Designing a nanobody against an anti-sigma factor antagonist

Our target is an anti-sigma factor antagonist from Acidobacteriota, and the sequence we use may represent only one domain of the protein.

The site is a mostly helical surface that mixes hydrophobic side chains with polar and charged ones, along with a little loop. Our binder is a nanobody of 113 residues. Everything said here about structures, contacts and outcomes comes from computed models, and none of it has been measured.

Here is the target: MRITARFADDIAIVSLSGKFLAGSDGPYLRQKVKDFIDAGTKKLVIDFADVPYIDSTGLGFLAGTRVTAQNASVRMVLSNINVHVRKILDDVKLSQFFVIAPDEAAALAKVNELEPATPDSPPEAAAPKPRGRKAAANPTEPS

And here is the starting nanobody: QVQLVESGGGLVQPGRSLRLSCAASGYTIGGDVMAWYRQAPGKQRELVASILGISLAAYADSVKGRFTISRDNGKNTVYLQMNSLKPEDTAVYYCNVILRGYWGQGTQVTVSS

Backbone model:
């Protein structure tokens, strides 16, 4: 599976391409998301447009990524989930832990409407997110 | 060897509370979705509650507002606090690691006058 990233304003868009299976794919996705979070990203879209299949190990890593986002008060939306992947999520009762949008435009709109996630531990009293002096966290977009 | 051991079941009157515990051994539960299922006599097993991380919880409609799932990763344990118990909550309750297929032996909860 290939992982690429781009930004739309302050939204990190992580595009996945290929089967989401056991091996290094899950740890790499979680590390990539952590890197964006560490750089100050608060809005994340994970794009499944080119993901035809996910297995139970891939589901575990996706669930772990959801927790990582929750702990960092990062809003997360999944986009372009095909019928096969959606059925897998529904069958294992995981779909309720994710916000799913039909396409990228809907995902971008949805991630802007969500309230910031509440961390698993009590948050600091609604403090402003720490912003360095700058704009987007990690503006790299490989092609 | 993975073991999930449920405890805390019993016979209680309607409106009372029970707290179920699920202690895991041979397996660290911190990375998985943990769930409580229940099965009443003659019925299919149904999902009661599930938890992802420490605070991402989901509930069956029939238990929303009455049951609370929680976890203590330091004790490798998952809990189900069951308040305002009703006769229809009578079942064997099972702890489960979703995606791994690990199940406990179950603990009986009986709610009866």
């Amino acid at each position: 599976m290939r992982i690429t990233a781009r930004f739309a304003d302050d939204i990190a868009i992580v595009s996945l391409s290929g089967k989401f299976l056991a091996g290094s794919d899950g740890p790499y996705l979680r590390q990539k998301v952590k890197d964006f979070i560490d750089a100050g990203t608060k809005k994340l879209v994970i794009d499944f447009a080119d993901v035809p299949y996910i297995d139970s190990t891939g589901l575990g890593f996706l669930a772990g990524t959801r927790v990582t986002a929750q702990n960092a008060s990062v809003r997360m939306v999944l986009s372009n989930i095909n019928v096969h992947v959606r059925k897998i999520l529904d069958d294992v009762k995981l779909s309720q832990f994710f916000v799913i949008a039909p396409d990228e435009a809907a995902a971008l709109a949805k991630v802007n409407e969500l309230e910031p996630a509440t961390p698993d531990s009590p948050p600091e009293a609604a403090a402003p997110k720490p912003r360095g002096r700058k704009a987007a966290a990690n503006p790299t977009e490989p092609s | 060897q993975v073991q999930l051991v449920e405890s805390g079941g019993g016979l209680v009157q309607p409106g009372r509370s029970l707290r179920l515990s699920c202690a895991a051994s041979g397996y660290t539960i911190g990375g998985d979705v943990m769930a409580w299922y229940r099965q009443a006599p003659g019925k299919q097993r149904e999902l009661v509650a599930s938890i992802l991380g420490i605070s991402l919880a989901a509930y069956a409609d029939s238990v929303k507002g009455r049951f609370t799932i929680s976890r203590d990763n330091g004790k490798n344990t998952v809990y189900l606090q069951m308040n305002s118990l009703k006769p229809e909550d009578t079942a064997v309750y099972y702890c489960n690691v979703i995606l791994r297929g690990y199940w406990g032996q179950g603990t009986q909860v009986t709610v009866s006058s």

Residues are numbered sequentially along each chain, without any antibody numbering scheme. In the starting model, the nanobody's CDR2 lies across the target's Ala63, Arg66, Val67, Gln70, Gln96 and Phe97, and forms hydrogen bonds with Asp120. CDR1, CDR3 and one framework residue meet the target's Leu59, Val92, Lys93 and Leu94. Each round changes the nanobody and is compared with the best design so far.

We begin with two substitutions, valine 33 to tyrosine in CDR1 and alanine 57 to glutamine in CDR2. Together they are predicted to be beneficial. The valine touched only the target's Leu94. The tyrosine keeps that contact, reaches Phe97, and hydrogen bonds to the target backbone at Val92 and Lys93. Position 57 only grazes Phe97, before and after. Tyrosine looks the likelier contributor, since its ring suits a hydrophobic patch and its hydroxyl suits exposed backbone. But the pose shifts and neither substitution is tested alone, so we cannot divide the credit. Both are carried forward.

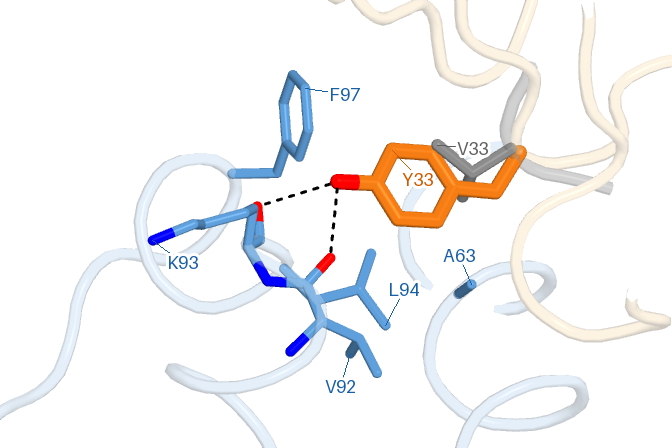
Valine 33 to tyrosine near the target's Val92, Lys93, Leu94 and Phe97, with the old side chain gray, the new one orange and target residues blue. The close-ups each come from a single predicted structure, whose polar contacts are dashed; the text goes by what most predictions agree on, which may be fewer bonds.

Round two changes leucine 99 to tyrosine in CDR3, and this too is predicted to be beneficial. The leucine sat against the target's Leu59, Val92 and Leu94, while the tyrosine lies against Ser56, Leu59 and Gly60. A glycine leaves an open spot on a helix, where a flat ring can plausibly settle close to the backbone. The pose moves again, bringing the nanobody's Leu47 onto the target's Val92 and its Ala58 onto Lys93, so some of the gain may come from this reseating. We keep Tyr99.

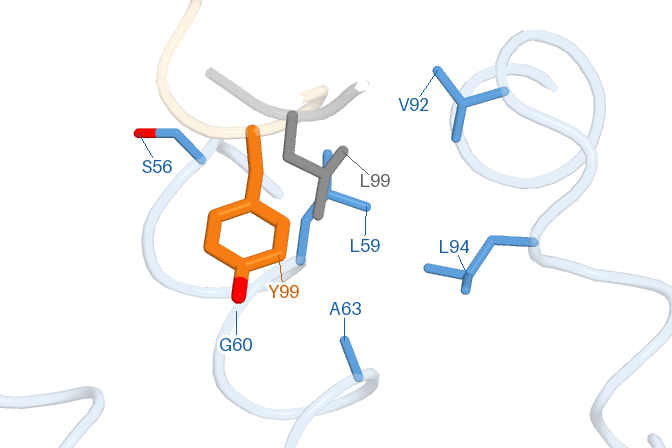
Leucine 99 to tyrosine, with the target's Ser56, Leu59, Gly60, Val92 and Leu94.

Round three pairs leucine 56 to valine in CDR2 with tyrosine 99 to lysine. The combination is predicted to be strongly deleterious. The nanobody's Leu56 had rested on the target's Arg66 and Phe97, and its Tyr99 on the helix around Gly60. Now the model cannot place the nanobody with confidence, so there are no new contacts to read. Valine has less reach, and lysine trades a ring for a flexible, charged chain. Either could be responsible, and we keep neither.

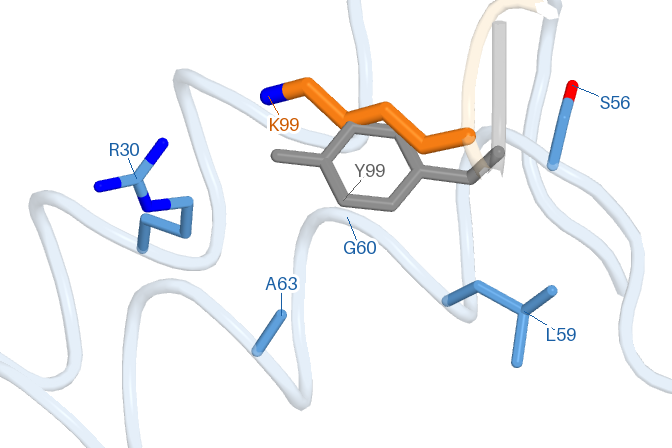
Tyrosine 99 to lysine, laid onto the earlier design's pose beside the target's Ser56, Leu59 and Gly60.

In round four we take leucine 56 to tryptophan, a substitution predicted to be strongly deleterious. The tryptophan retains the target's Arg66 and Phe97 and adds Val67 and Gln70. Look at its neighbors, though. The nanobody's Leu52 loses Arg66, and its Ala58 loses Gln96. The large ring seems to make its own contacts at the expense of the rest of the loop, so leucine stays.

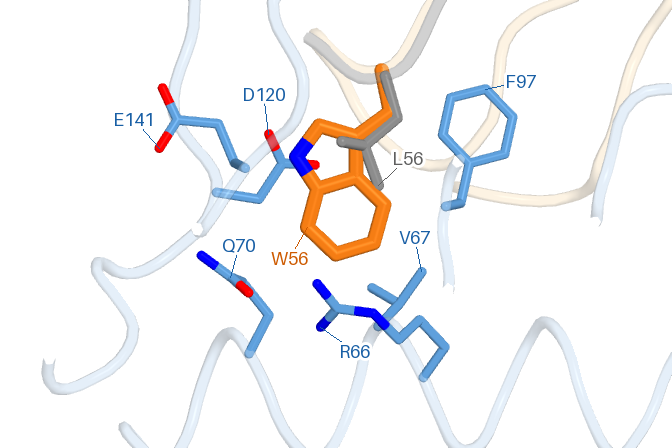
Leucine 56 to tryptophan near the target's Arg66, Val67, Gln70 and Phe97, with the old binder laid onto the new pose.

Round five, tyrosine 33 to tryptophan, is also predicted to be highly deleterious, and no reliable pose emerges. The tyrosine was nestled among the target's Val92, Leu94 and Phe97, with hydrogen bonds to the backbone of Val92 and Lys93. Tryptophan is aromatic too, but it is wider and has no hydroxyl at its tip. We can infer that this spot depends on tyrosine's particular shape, its hydrogen bonding, or both. Tyr33 remains.

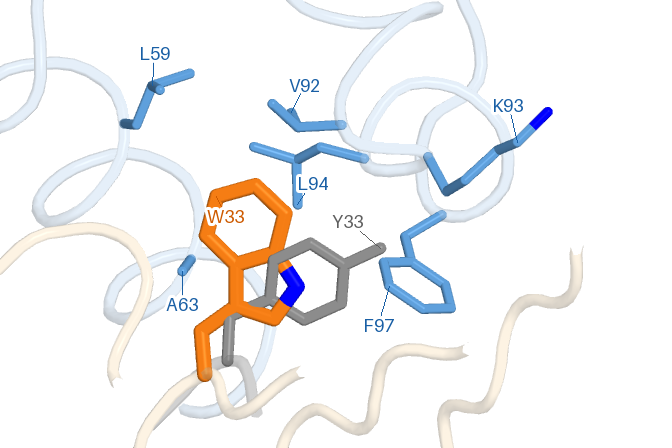
Tyrosine 33 to tryptophan among the target's Val92, Lys93, Leu94 and Phe97.

Next comes alanine 58 to isoleucine in CDR2, where the predicted effect is strongly deleterious. Both side chains touch the target's Lys93, Gln96 and Phe97, so the contacts do not explain the loss. One possibility is that the loop lies so close to the target here that a methyl group is all that fits comfortably. We stay with alanine.

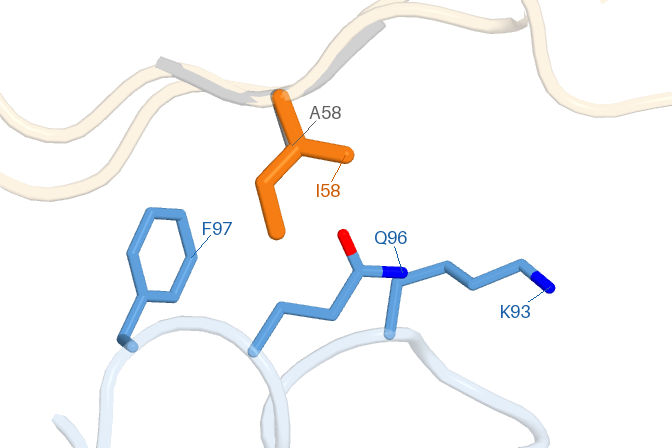
Alanine 58 to isoleucine against the target's Lys93, Gln96 and Phe97, with the old binder laid onto the new pose.

Round seven changes glycine 53 to asparagine, again in CDR2. It is predicted to be markedly deleterious. The glycine only brushed the target's Val67 and Asp120, whereas the asparagine hydrogen bonds to Gln70 and rests against Asp120. Meanwhile the nanobody's Ala58 loses its contact with Gln96. Glycine allows backbone shapes that other residues adopt less easily, so the new hydrogen bond may come at the price of a distorted loop. The glycine is retained.

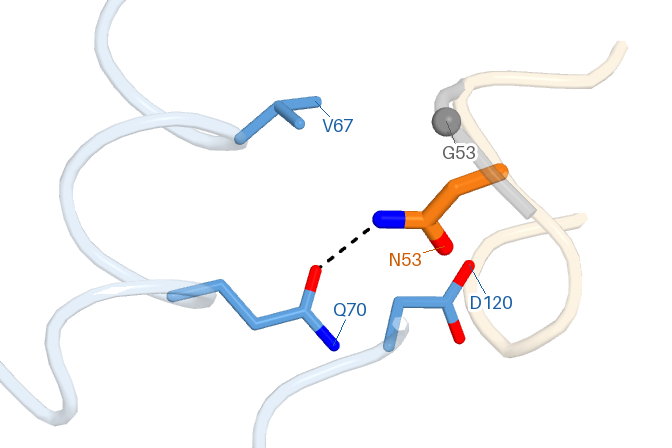
Glycine 53 to asparagine, with the target's Val67, Gln70 and Asp120.

Round eight combines glycine 31 to arginine in CDR1 with alanine 58 to isoleucine, and the pair is predicted to be strongly deleterious. Before, the nanobody's Gly31 skimmed the target's Val67, and its Ala58 met Lys93, Gln96 and Phe97. Afterwards the binding arrangement is too uncertain to interpret. Since the isoleucine was already costly by itself, we learn little about the arginine, and both are dropped.

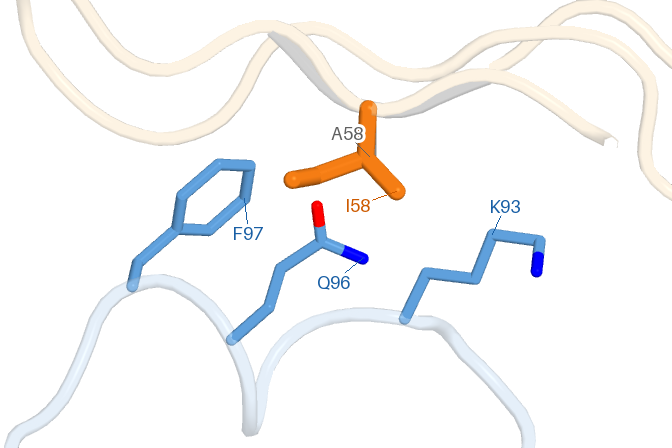
Alanine 58 to isoleucine, laid onto the earlier design's pose near the target's Lys93, Gln96 and Phe97.

In round nine, serine 55 to aspartate in CDR2 is predicted to be strongly deleterious. The serine formed hydrogen bonds with the target's Gln70 and Asp120. The aspartate makes neither bond and is left only just in reach of Gln70. The chemistry offers a likely reason: a hydroxyl can donate a hydrogen bond to Asp120, while a second carboxylate cannot and would repel it. We hold on to serine.

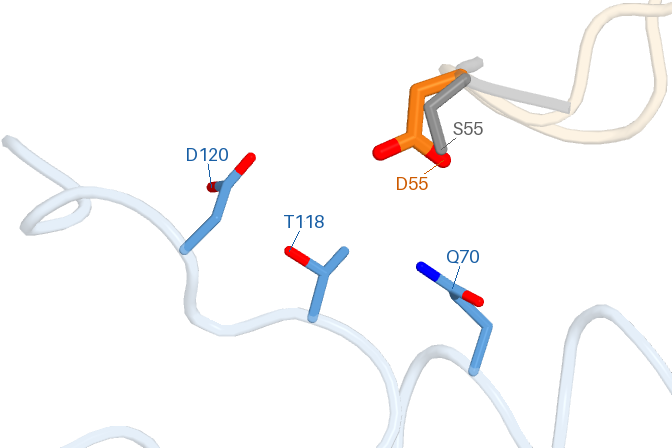
Serine 55 to aspartate, with the target's Gln70, Thr118 and Asp120.

Round ten makes two CDR2 substitutions, serine 50 to threonine and leucine 52 to serine. The predicted result is severely deleterious, with no dependable placement of the nanobody. Its Ser50 had only a glancing contact with the target's Val92 and Lys93, but its Leu52 spanned Ala63, Arg66, Val67 and Phe97. Replacing that leucine with a small polar residue probably leaves a hydrophobic gap, although we cannot rule out a contribution from the threonine. Neither goes forward.

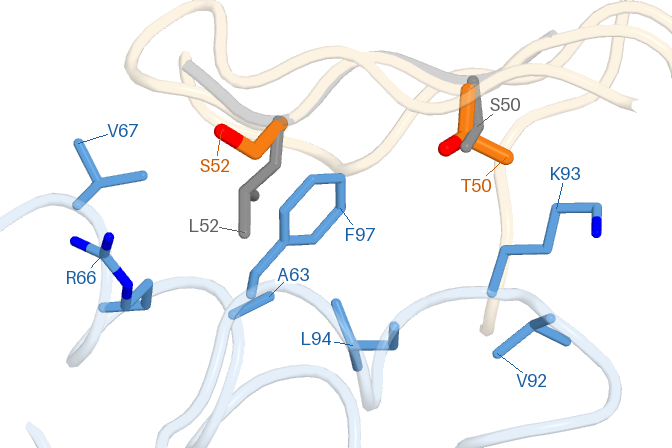
Serine 50 to threonine and leucine 52 to serine, laid onto the earlier design's pose near the target's Ala63, Arg66, Val67, Val92, Lys93 and Phe97.

Round eleven takes glycine 31 to aspartate, which is predicted to be beneficial. Where the glycine hardly reached the target's Val67, the aspartate sits against it. No salt bridge or hydrogen bond appears, so we have no direct sign that the charge matters. A short side chain may simply fill some space at the rim, or steady CDR1. Asp31 joins the best design so far.

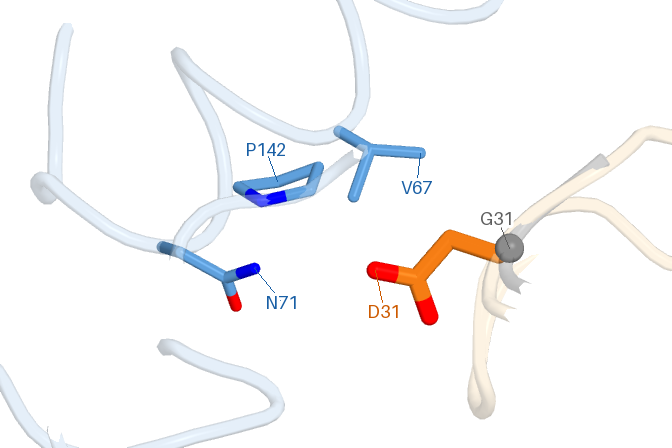
Glycine 31 to aspartate, with the target's Val67 and Asn71.

In round twelve we change the nanobody's tyrosine 59 to aspartate, at the end of CDR2, and the prediction is deleterious. Both residues make only marginal contact with the target's Lys93, so the interface offers no explanation. The tyrosine may help support the nanobody's own structure, and we leave it in place.

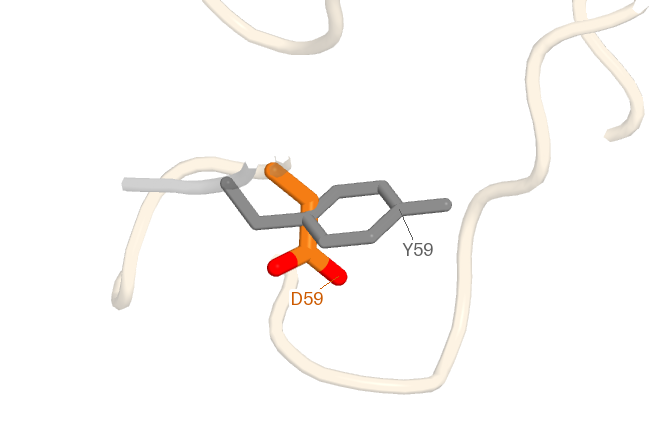
The nanobody's tyrosine 59 to aspartate, with no target residue close enough to be drawn.

Round thirteen is isoleucine 98 to leucine in CDR3, and it is predicted to be strongly deleterious. The isoleucine leans on the target's Val92, and the leucine scarcely reaches it. These residues have the same atoms but branch at different points. Branching next to the backbone may be what fills this space, or what holds the neighboring Tyr99 in position. Isoleucine stays.

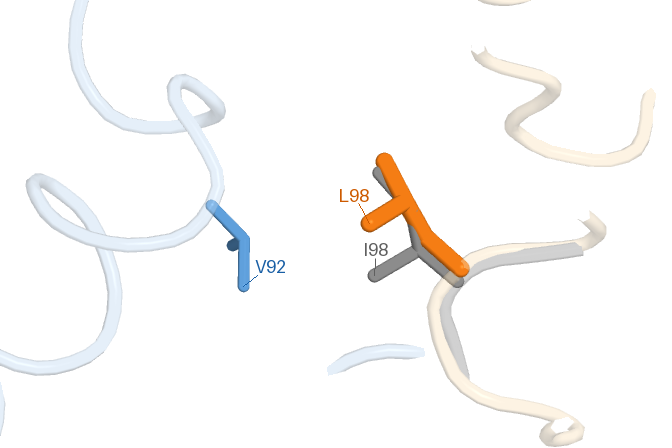
Isoleucine 98 to leucine beside the target's Val92.

Round fourteen, leucine 56 to glutamine, is predicted to be deleterious. In place of leucine's packing on the target's Arg66 and Phe97, glutamine hydrogen bonds to Arg66 and Gln70 and rests on Gln70 and Phe97, with a shift in pose. Such hydrogen bonds compete with water, and they apparently do not repay the loss of a well-fitted hydrophobic side chain. We keep the leucine.

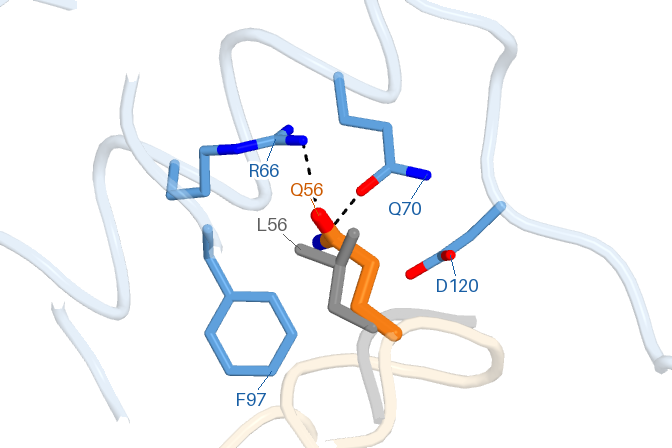
Leucine 56 to glutamine near the target's Arg66, Gln70 and Phe97, with the old binder laid onto the new pose.

With aspartate 31 to arginine in round fifteen, the predicted effect is again deleterious. The arginine preserves the contact with the target's Val67 and adds a salt bridge to Asp120, so the contacts alone would suggest a gain. Perhaps the long side chain is costly to immobilize, or it competes with CDR2 for Asp120. The aspartate is retained.

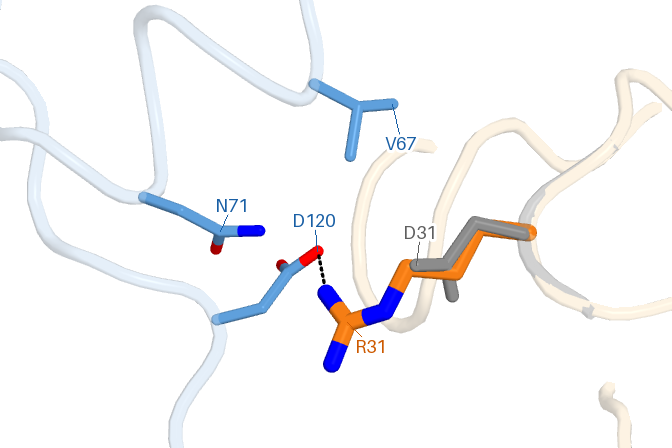
Aspartate 31 to arginine near the target's Val67, Asn71 and Asp120, with the old binder laid onto the new pose.

Round sixteen changes leucine 56 to arginine. This is predicted to be strongly deleterious, and the model finds no convincing pose. Leucine lay against the target's Arg66 and Phe97, and arginine would bring a positive charge up to another one. Taken with tryptophan and glutamine, this suggests that the position needs both moderate size and hydrophobic character. Leu56 stays.

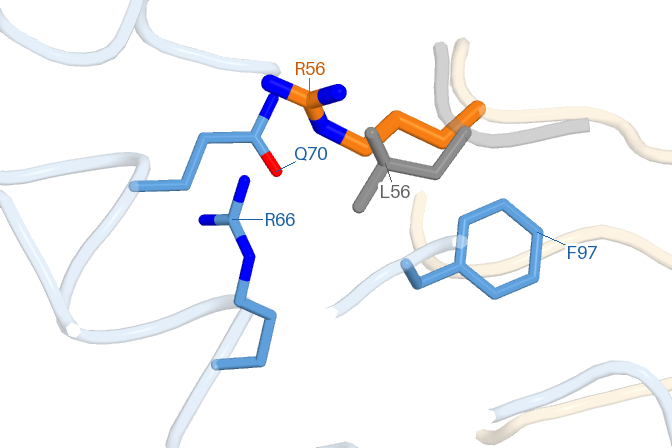
Leucine 56 to arginine, with the target's Arg66, Gln70 and Phe97.

That leaves the design from round eleven as the best overall. It carries glycine 31 to aspartate, valine 33 to tyrosine, alanine 57 to glutamine and leucine 99 to tyrosine. It is predicted to be far better than the start, and its interface is modelled with confidence.

Here is its sequence: QVQLVESGGGLVQPGRSLRLSCAASGYTIGDDYMAWYRQAPGKQRELVASILGISLQAYADSVKGRFTISRDNGKNTVYLQMNSLKPEDTAVYYCNVIYRGYWGQGTQVTVSS

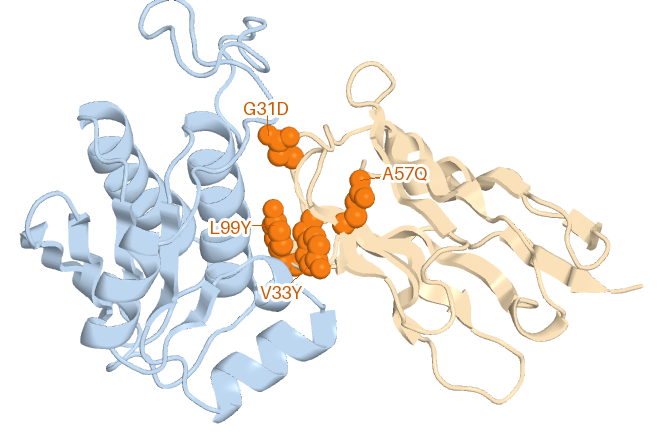
The whole final complex, with the target pale blue, the binder pale orange and the side chains that differ from the start as orange spheres.

So what does this target want? The predictions favor two tyrosines on the nanobody. One, at position 33, covers the target's Val92, Leu94 and Phe97 and hydrogen bonds to the backbone. The other, at 99, lies along the target's Ser56, Leu59, Gly60 and Ala63. They favor medium-sized aliphatic side chains around these: leucines at 52 and 56 against the target's Arg66 and Phe97, and isoleucine at 98 against Val92. Elsewhere on the nanobody they favor small residues, with glycine at 53, alanine at 58, a serine at 55 to hydrogen bond with the target's Asp120, and a short aspartate at 31 beside its Val67.

The predictions argue against extra bulk at nanobody positions 33, 53, 56 and 58, against a negative charge at 55 facing the target's Asp120, and against polar or positive side chains at 56 facing its Arg66. They also caution against trading a good fit for an extra hydrogen bond or salt bridge, because in these models closely matched shape appears to matter more.